# Substitutions in a minibinder against a Bacteroidota DUF559 domain-containing protein

Target sequence: MNEEQKDPETEKPGYITANPKSYGFIKQMRDHLKDNPTEAEKVLWKYLRRKQTGYKVRRQHIIDDFITDFVCLSKKLVIEIDGKIHLQQKEYDRLRTARLNELGYQVIRFTNEEVLAKPDRIKAKIKEYLDEIEDN

Starting binder, 72 residues: MSEEERSRRERQIVYRIRYILRRMAERVSSDEEREELISFLERMLDRIDDDEMGQALRKFIKELLEELEREA

In silico complex, binder last:
């Protein structure tokens, strides 16, 4: 049975995050990011929302102290859209990815250029990842 | 949890929050987006407590605001 995500009253803030002390700050930042998406985020969301991959994808979801661009919780797949500046910060991105991997998440990344150029192809690649992840 | 463990954990939280704030600043691509982020940071400053973690965050946010206003 599909469960539509309900408004905040039924969603447990920090359900997946383990750090309640920082939650207030991270929630404020997440709300800003959610209200101010990049063009690539807007474009990709049009292809991911409403279970268009066959799976529920959430945007700007908090896991631990991290805000993920997109995530499928049931398959533990994090999807990130990275600009060139983020590619130059490889050390922090490696530590962040390692932590998400410790929590059971796989992380895949696309550039802004890729998403803007062929968003339907990016959706198809995301679906391939989702279909290939075994449910455990 | 010991005081040393709590202090280390708080420094890690500060580090992660600073990373997110820099990422937000790097996403800015227009004057409108810059003004929106400036407004957000000013509101965040108003809500930060006076503890050690808050002092570190406040210092960083003020530095970031100066950078954003220089680019405007």
């Amino acid at each position: 049975m599909n469960e539509e995500q309900k408004d905040p009253e039924t969603e447990k803030p920090g359900y997946i995050t383990a750090n309640p002390k920082s939650y207030g700050f991270i929630k404020q930042m997440r709300d800003h990011l959610k209200d101010n998406p990049t063009e690539a985020e807007k474009v990709l969301w049009k292809y991911l929302r409403r279970k268009q991959t066959g799976y529920k994808v959430r945007r700007q979801h908090i896991i631990d102290d991290f805000i993920t661009d997109f995530v499928c919780l049931s398959k533990k797949l994090v999807i990130e859209i990275d600009g060139k500046i983020h590619l130059q910060q490889k050390e922090y991105d490696r530590l962040r990815t390692a932590r998400l991997n410790e929590l059971g998440y796989q992380v895949i990344r696309f550039t802004n250029e890729e998403v803007l150029a062929k968003p339907d192809r990016i959706k198809a690649k995301i679906k391939e990842y989702l279909d290939e992840i075994e449910d455990n | 949890m010991s005081e040393e463990e709590r202090s280390r954990r708080e420094r890690q939280i500060v580090y992660r929050i600073r990373y997110i704030l820099r990422r937000m600043a790097e996403r800015v691509s227009s004057d409108e987006e810059r003004e929106e982020l400036i407004s957000f940071l000013e509101r965040m400053l108003d809500r930060i407590d006076d503890d050690e973690m808050g002092q570190a965050l406040r210092k960083f946010i003020k530095e970031l605001l100066e950078e954003l206003e220089r680019e405007a």

The site on this DUF559 domain-containing protein centred on a helical face carrying F25, Q28, M29, H32 and L33, beside strand residue I67. Around these lay K21, T38, Y92 and the acidic D64, D65, D69 and D93. The binder met this surface mainly through its first two helices.

All structures and changes in binding were computed, not measured. Each mutant was made from and compared with the current lead, initially the starting binder, and its substitutions were carried forward only where stated. Residues belong to the binder unless assigned to the target.

## R16K, L37R, L57F

R16 formed salt bridges with target D64 and D65, while L37 and L57 rested on target H32 and F25, respectively. Their replacement was predicted to impair binding severely. No reliable pose emerged, leaving the cause unclear, although R37 put a charge at a hydrophobic contact.

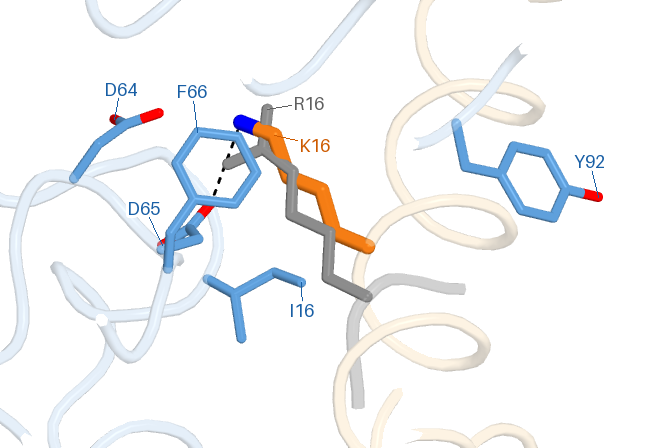
Binder R16K near target I16, D64, D65, F66 and Y92, with the old side chain gray, the new one orange and target residues blue. These views use one predicted model apiece and draw its polar contacts as dashes; a bond that most other predictions lack is treated as absent in the text.

## Y19F, R23F, F40G, R47H

Y19 hydrogen-bonded to target D93, R23 paired with target E80, F40 covered target Q28, M29 and H32, and R47 grazed that Q28. Predicted affinity was far lower. The complex could not be modelled confidently; removing the tyrosine hydroxyl and the F40 ring may both have contributed.

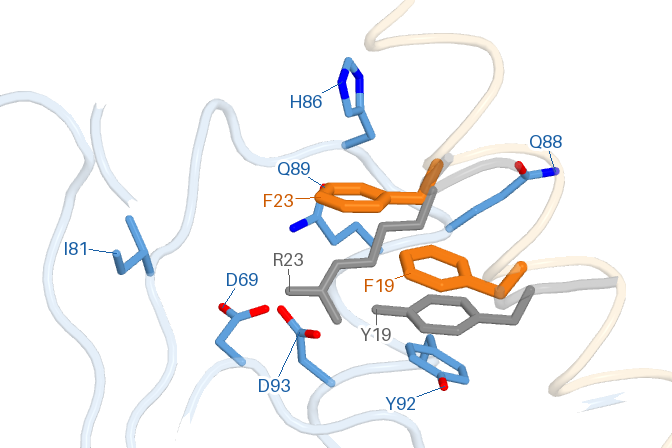
Y19F and R23F near target D69, Q89, Y92 and D93.

## E10S, R16E, E36A

E10 paired with target K21, R16 with target D64 and D65, and E36 brushed target H32 and N36. This mutant was predicted to impair binding. S10 and A36 made no stable contacts, and the binder shifted, with E16 reaching target R96. Charge reversal beside the aspartates may have driven the movement.

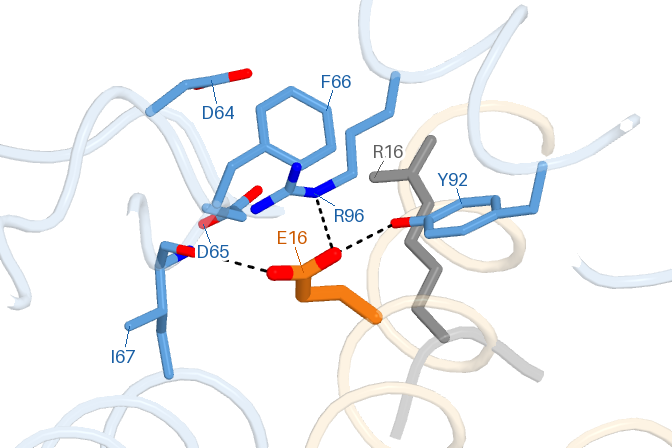
R16E near target D64, D65, Y92 and R96.

## S29E, E33Q, M53F

S29, in a loop, and E33 had no stable contacts; M53, in helix 3, touched target K21 and F25. Predicted affinity was higher, and this mutant became the current lead. E29 lay against target T38 and hydrogen-bonded to the backbone of target E39, despite their like charges. Q33 grazed target P37, and F53 met target F25. The new loop anchor was a plausible, unisolated contributor.

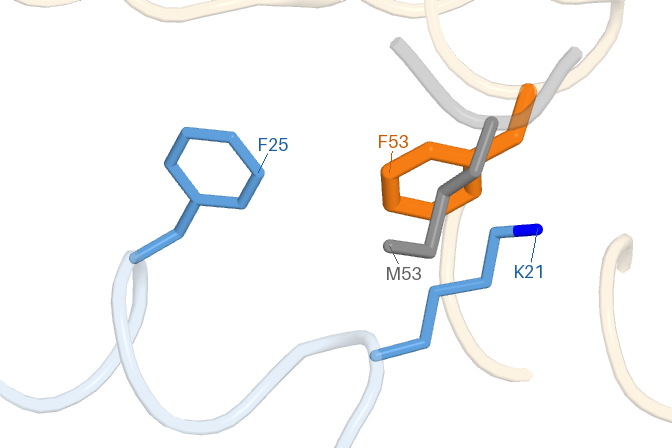
M53F near target K21 and F25.

## E29N, L37F, F40Y

E29 held target T38 and E39, while L37 and F40, in helix 2, shared target H32. The substitutions were predicted to impair binding. N29 lost the anchor, F37 only skimmed H32, and Y40 left target Q28 and M29, suggesting that larger side chains fitted this face less well.

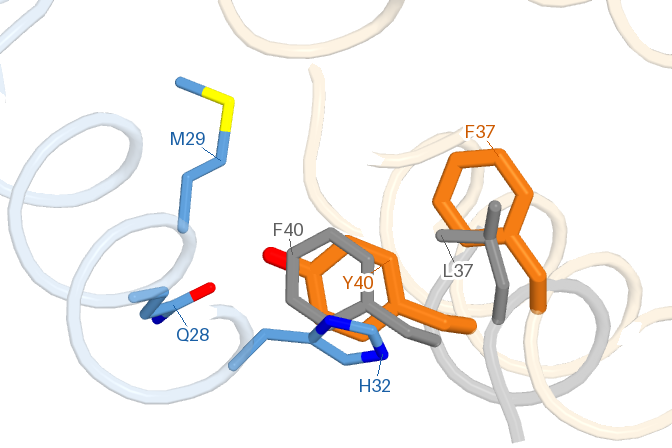
F40Y and L37F near target Q28, M29 and H32.

## R6Q, M24F, F40G

R6 had no stable partner, whereas M24, in helix 1, touched target M29, H32 and L33 alongside F40. Much lower affinity was predicted. The pose shifted: F24 added target Y15, G40 left its patch, and Y19 lost its bond to target D93. Moving bulk between helices probably disturbed the fit.

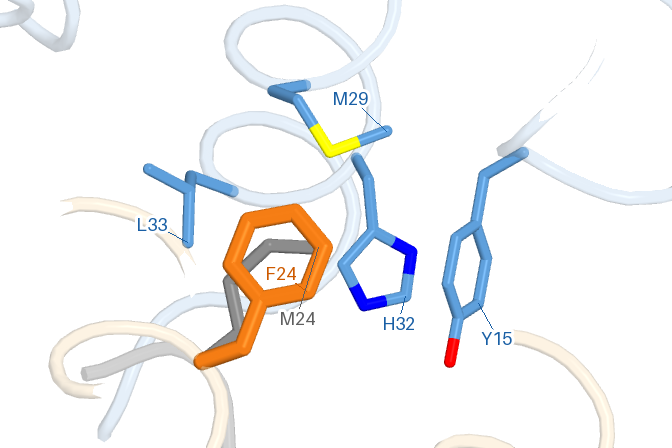
M24F near target Y15, M29, H32 and L33.

## I20V, R22G, R47M, I48Y

I20 nestled against target I26, M29 and I67, and R22 against target Q89. R47 hydrogen-bonded to target Q28, and I48 touched target F25. Predicted affinity was lower. V20 lost I26, G22 scarcely reached Q89, and M47 could not hydrogen-bond, while Y48 stayed on F25. Small losses may have accumulated.

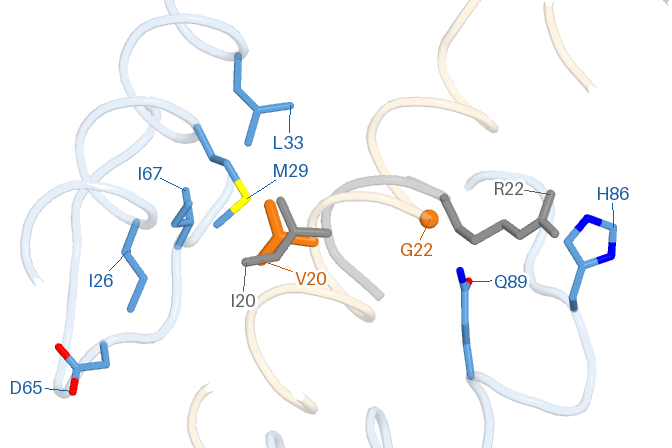
I20V and R22G near target I26, M29, I67 and Q89.

## Y19W, I20L, L21Y

These helix 1 neighbours contacted target Q89, Y92, D93 and R96 (Y19), I26, M29 and I67 (I20), and M29 (L21). Changing them was predicted to impair binding greatly. W19 lost Q89 and the D93 hydrogen bond, L20 lost I26, and Y21 kept M29. As with Y19F, the missing hydroxyl was a possible cause.

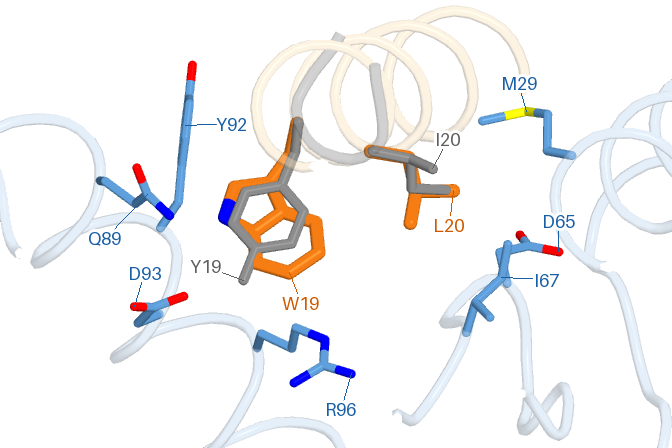
Y19W and I20L near target M29, I67, Y92 and D93.

## R23I, R27T, L57P

R23 paired with target D69 and E80. R27 paired with target E41 and contacted target L33, N36 and T38, while L57 touched target F25. Predicted affinity was essentially unchanged. I23 disengaged, T27 kept only T38, and P57 remained on F25. The salt bridges appeared dispensable, although new M44 contacts with target Q28 and M29 may have compensated.

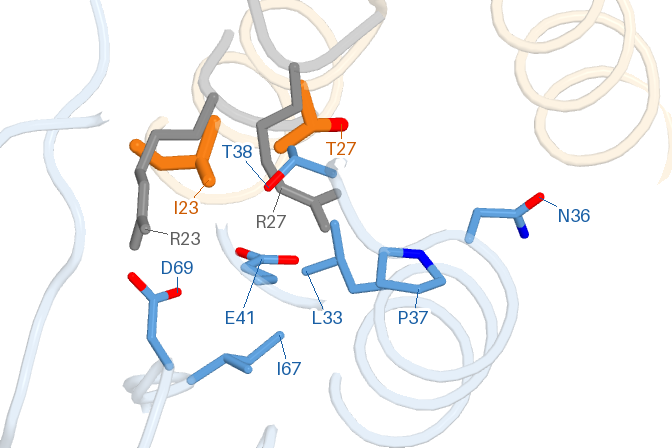
R27T and R23I near target T38, E41 and D69.

## E36A, R47F, F53W

E36 grazed target H32 and N36, R47 bonded to target Q28, and F53 leaned on target F25. The mutant was predicted to leave binding about the same. A36 remained peripheral and F47 lost Q28, while W53 added target K21 and S22, possibly offsetting that loss.

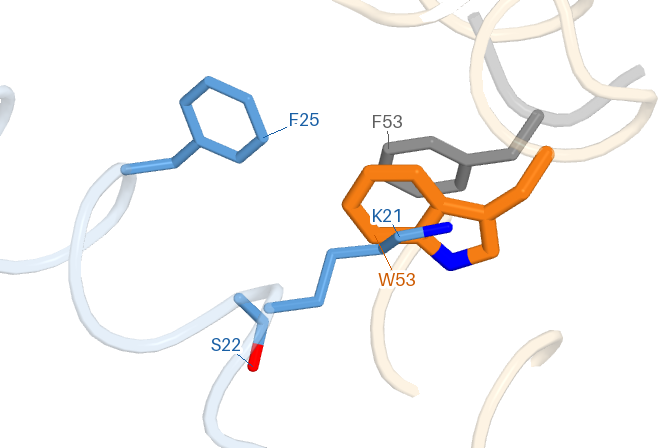
F53W near target K21, S22 and F25.

## E10Q, E29K, F40L

E10 skimmed target K21, E29 anchored the loop at target T38 and E39, and F40 spanned target Q28, M29 and H32. Predicted affinity was sharply lower. Q10 had no stable partner, nor did K29, although its charge complemented E39, and L40 lost M29. The backbone hydrogen bond may have mattered more than charge matching.

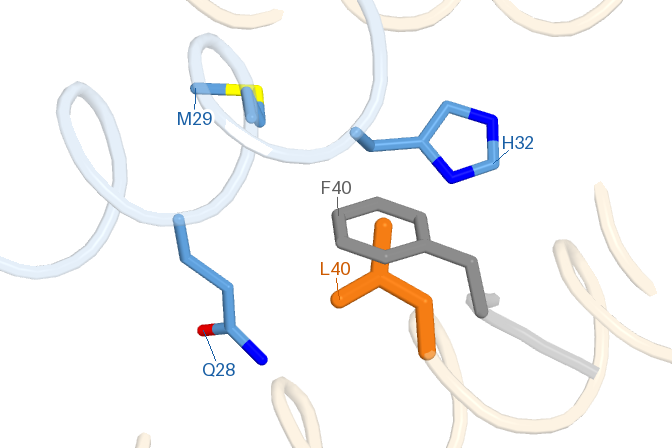
F40L near target Q28, M29 and H32.

## R23I, E29D, D51E

R23 bridged target D69 and E80, E29 met target T38 and E39, and loop residue D51 had no stable contact. The combination was predicted to impair binding substantially. I23 touched target I85, and E51 stayed free. Because R23I had been tolerated earlier, suspicion fell on D29, which kept the charge but lost the anchor, probably through its shorter reach.

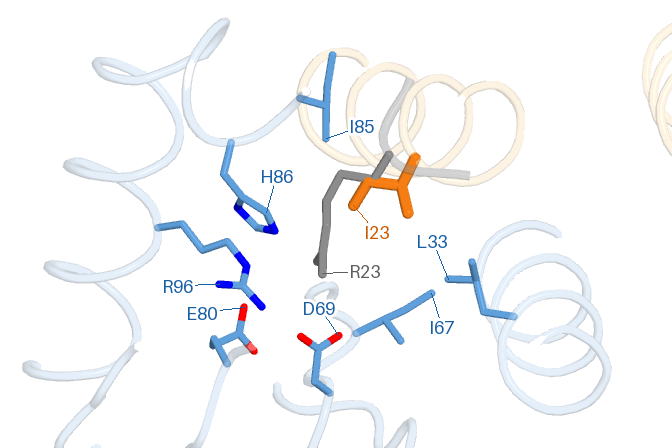
R23I near target D69, E80 and I85.

## R16I, R27K, F53D, L57W

R16 contacted target D65 and Y92, R27 the region around target T38 and E41, and both F53 and L57 target F25. Little change in affinity was predicted. I16 lay on target D65 and F66 without a salt bridge, while K27 paired with target E41 and D69. D53 disengaged, but W57 covered target S22 and F25, perhaps standing in for it.

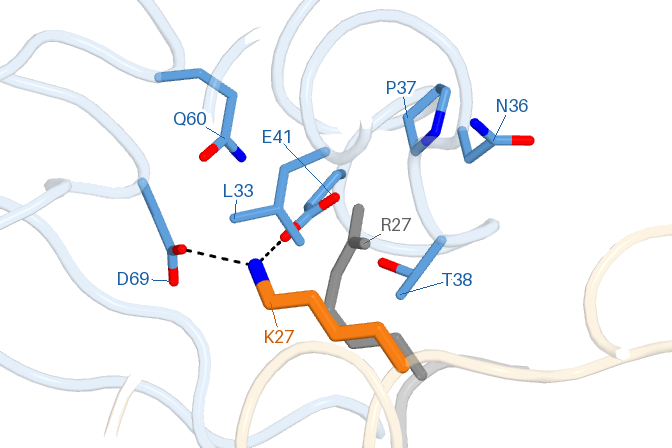
R27K near target L33, T38, E41 and D69.

## E26A, M44F, R47Q, D51S

E26 and R47 hydrogen-bonded to target H86 and Q28, respectively; M44 touched target F25, and D51 was free. Predicted affinity stayed similar. A26 and S51 made no stable contacts, Q47 preserved the Q28 bond, and F44 added target M29 as I48 left F25. Gains and losses apparently balanced.

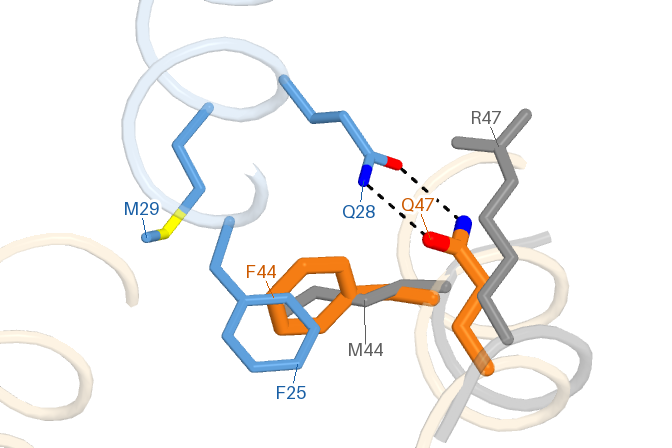
M44F and R47Q near target F25, Q28 and M29.

## R9I, E10R, F40I, R47E

R9 was free, E10 brushed target K21, F40 covered target Q28, M29 and H32, and R47 bonded to that Q28. These substitutions were predicted to impair binding strongly. I9 found target Y15 and R10 disengaged. I40 kept only H32, and E47 moved to target F25, so reduced coverage of Q28 and M29 was a likely factor.

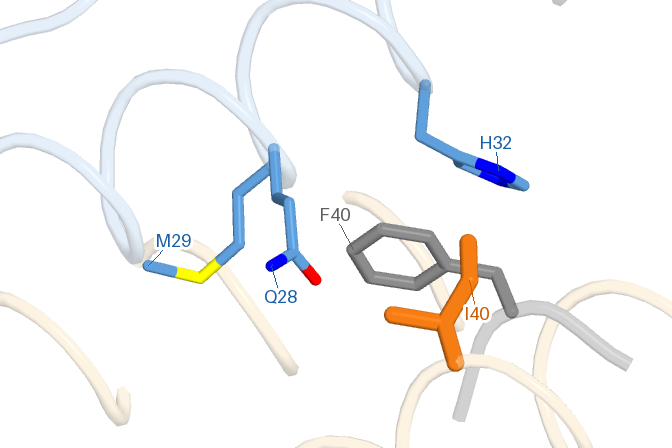
F40I near target Q28, M29 and H32.

## E10V, I20M, L37I, F40L

E10 grazed target K21, while I20, L37 and F40 together covered target I26, Q28, M29, H32 and I67. Predicted affinity was much lower. V10 disengaged, M20 lost I26, and I37 only brushed H32, though L40 kept its partners. E29 also left target T38, suggesting that hydrophobicity could not replace a matching shape.

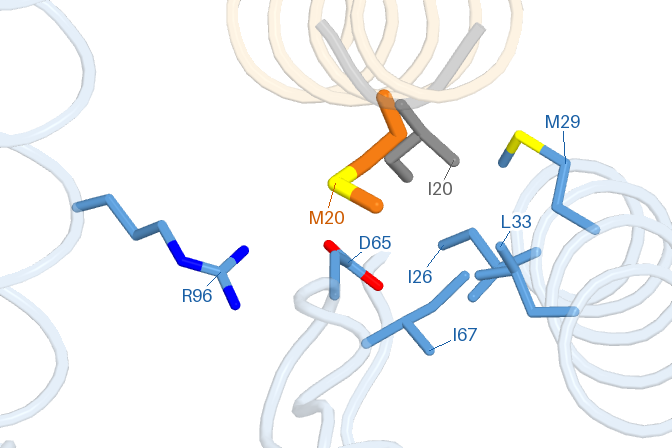
I20M near target I26, M29 and I67.

## R23H, E26K, R27P

At the end of helix 1, R23 contacted target D69 and E80, E26 target H86, and R27 target L33, N36, T38 and E41. This mutant was predicted to impair binding severely. H23 met L33, K26 paired with D69, and P27 kept L33 and T38, but I17 lost target F25 and M29. Proline, lacking a backbone NH, may have distorted this helix.

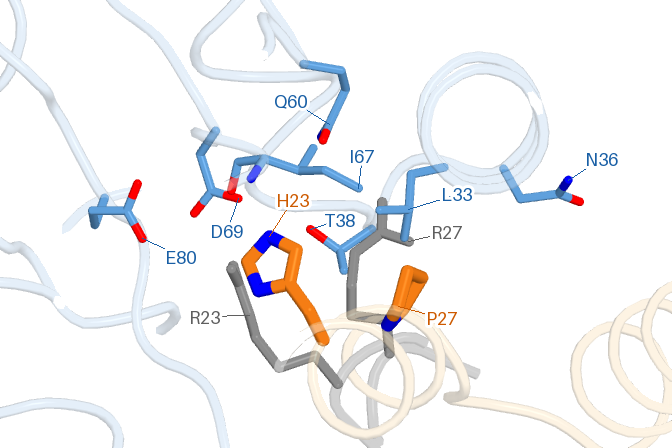
R27P and R23H near target L33, T38, D69 and E80.

## R23K, R27N, E36A, R47Q

R23 paired with target D69 and E80, and R27 with target E41; E36 skimmed target H32 and N36, and R47 bonded to target Q28. The substitutions were predicted to improve binding, and this mutant became the current lead. K23 kept D69, N27 rested on target T38, and A36 remained marginal. Q47 retained Q28, touched target F25 and bonded through its backbone to target K21. E36A and R47Q had each appeared in neutral mutants, so the contacts did not clearly explain the gain.

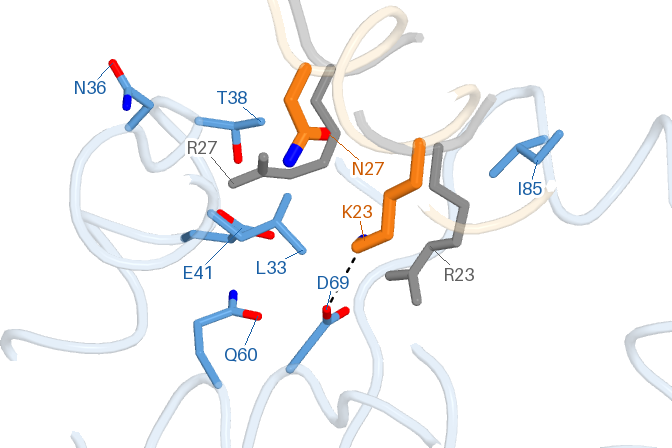
R27N and R23K near target T38, E41 and D69.

## R6Q, R22Q, F40L

R6 was free, R22 lay against target I85, and F40 covered target Q28, M29 and H32. Predicted affinity was lower. Q6 stayed free, Q22 moved to target Q89, and L40 kept the same partners. The contacts gave no clear cause, though leucine may have filled the patch less fully than a flat ring.

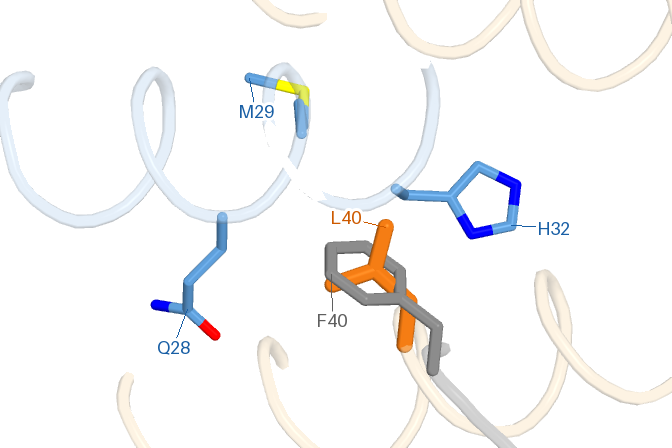
F40L near target Q28, M29 and H32.

## The final design

The best design carried S29E, E33Q and M53F together with R23K, R27N, E36A and R47Q. Its interface was modelled confidently, and its predicted affinity was far higher than that of the starting binder.

Final sequence: MSEEERSRRERQIVYRIRYILRKMAENVESDEQREALISFLERMLDQIDDDEFGQALRKFIKELLEELEREA

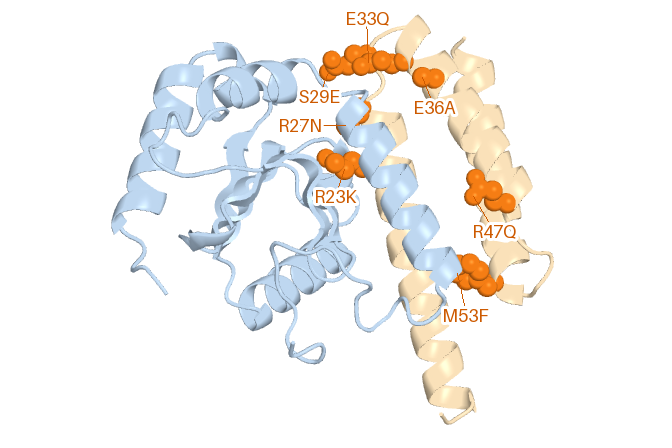
The final complex, with the target pale blue, the binder pale orange and side chains differing from the start as orange spheres.

## What the predictions favored

The predictions favored closely fitted hydrophobic side chains over target F25, M29, H32, L33 and I67, supplied by I17, I20, L21, M24, L37, F40, M44 and I48. Every mutant replacing I20, L37 or F40 had lower predicted affinity, even with conservative replacements, although none was changed alone.

The favored polar anchors were tyrosine at 19, bonding to target D93, and glutamate at 29, reaching the backbone of target E39. Lysine at 23 suited target D69, and glutamine at 47 suited target Q28. Positions 27, 53 and 57 accepted varied side chains, and several salt bridges appeared expendable.

The predictions argued against removing the ring at 40 or the hydroxyl at 19, and against shortening or reversing the charge of E29. More tentatively, they disfavored an acid at 16, beside the target's aspartates, and proline at 27.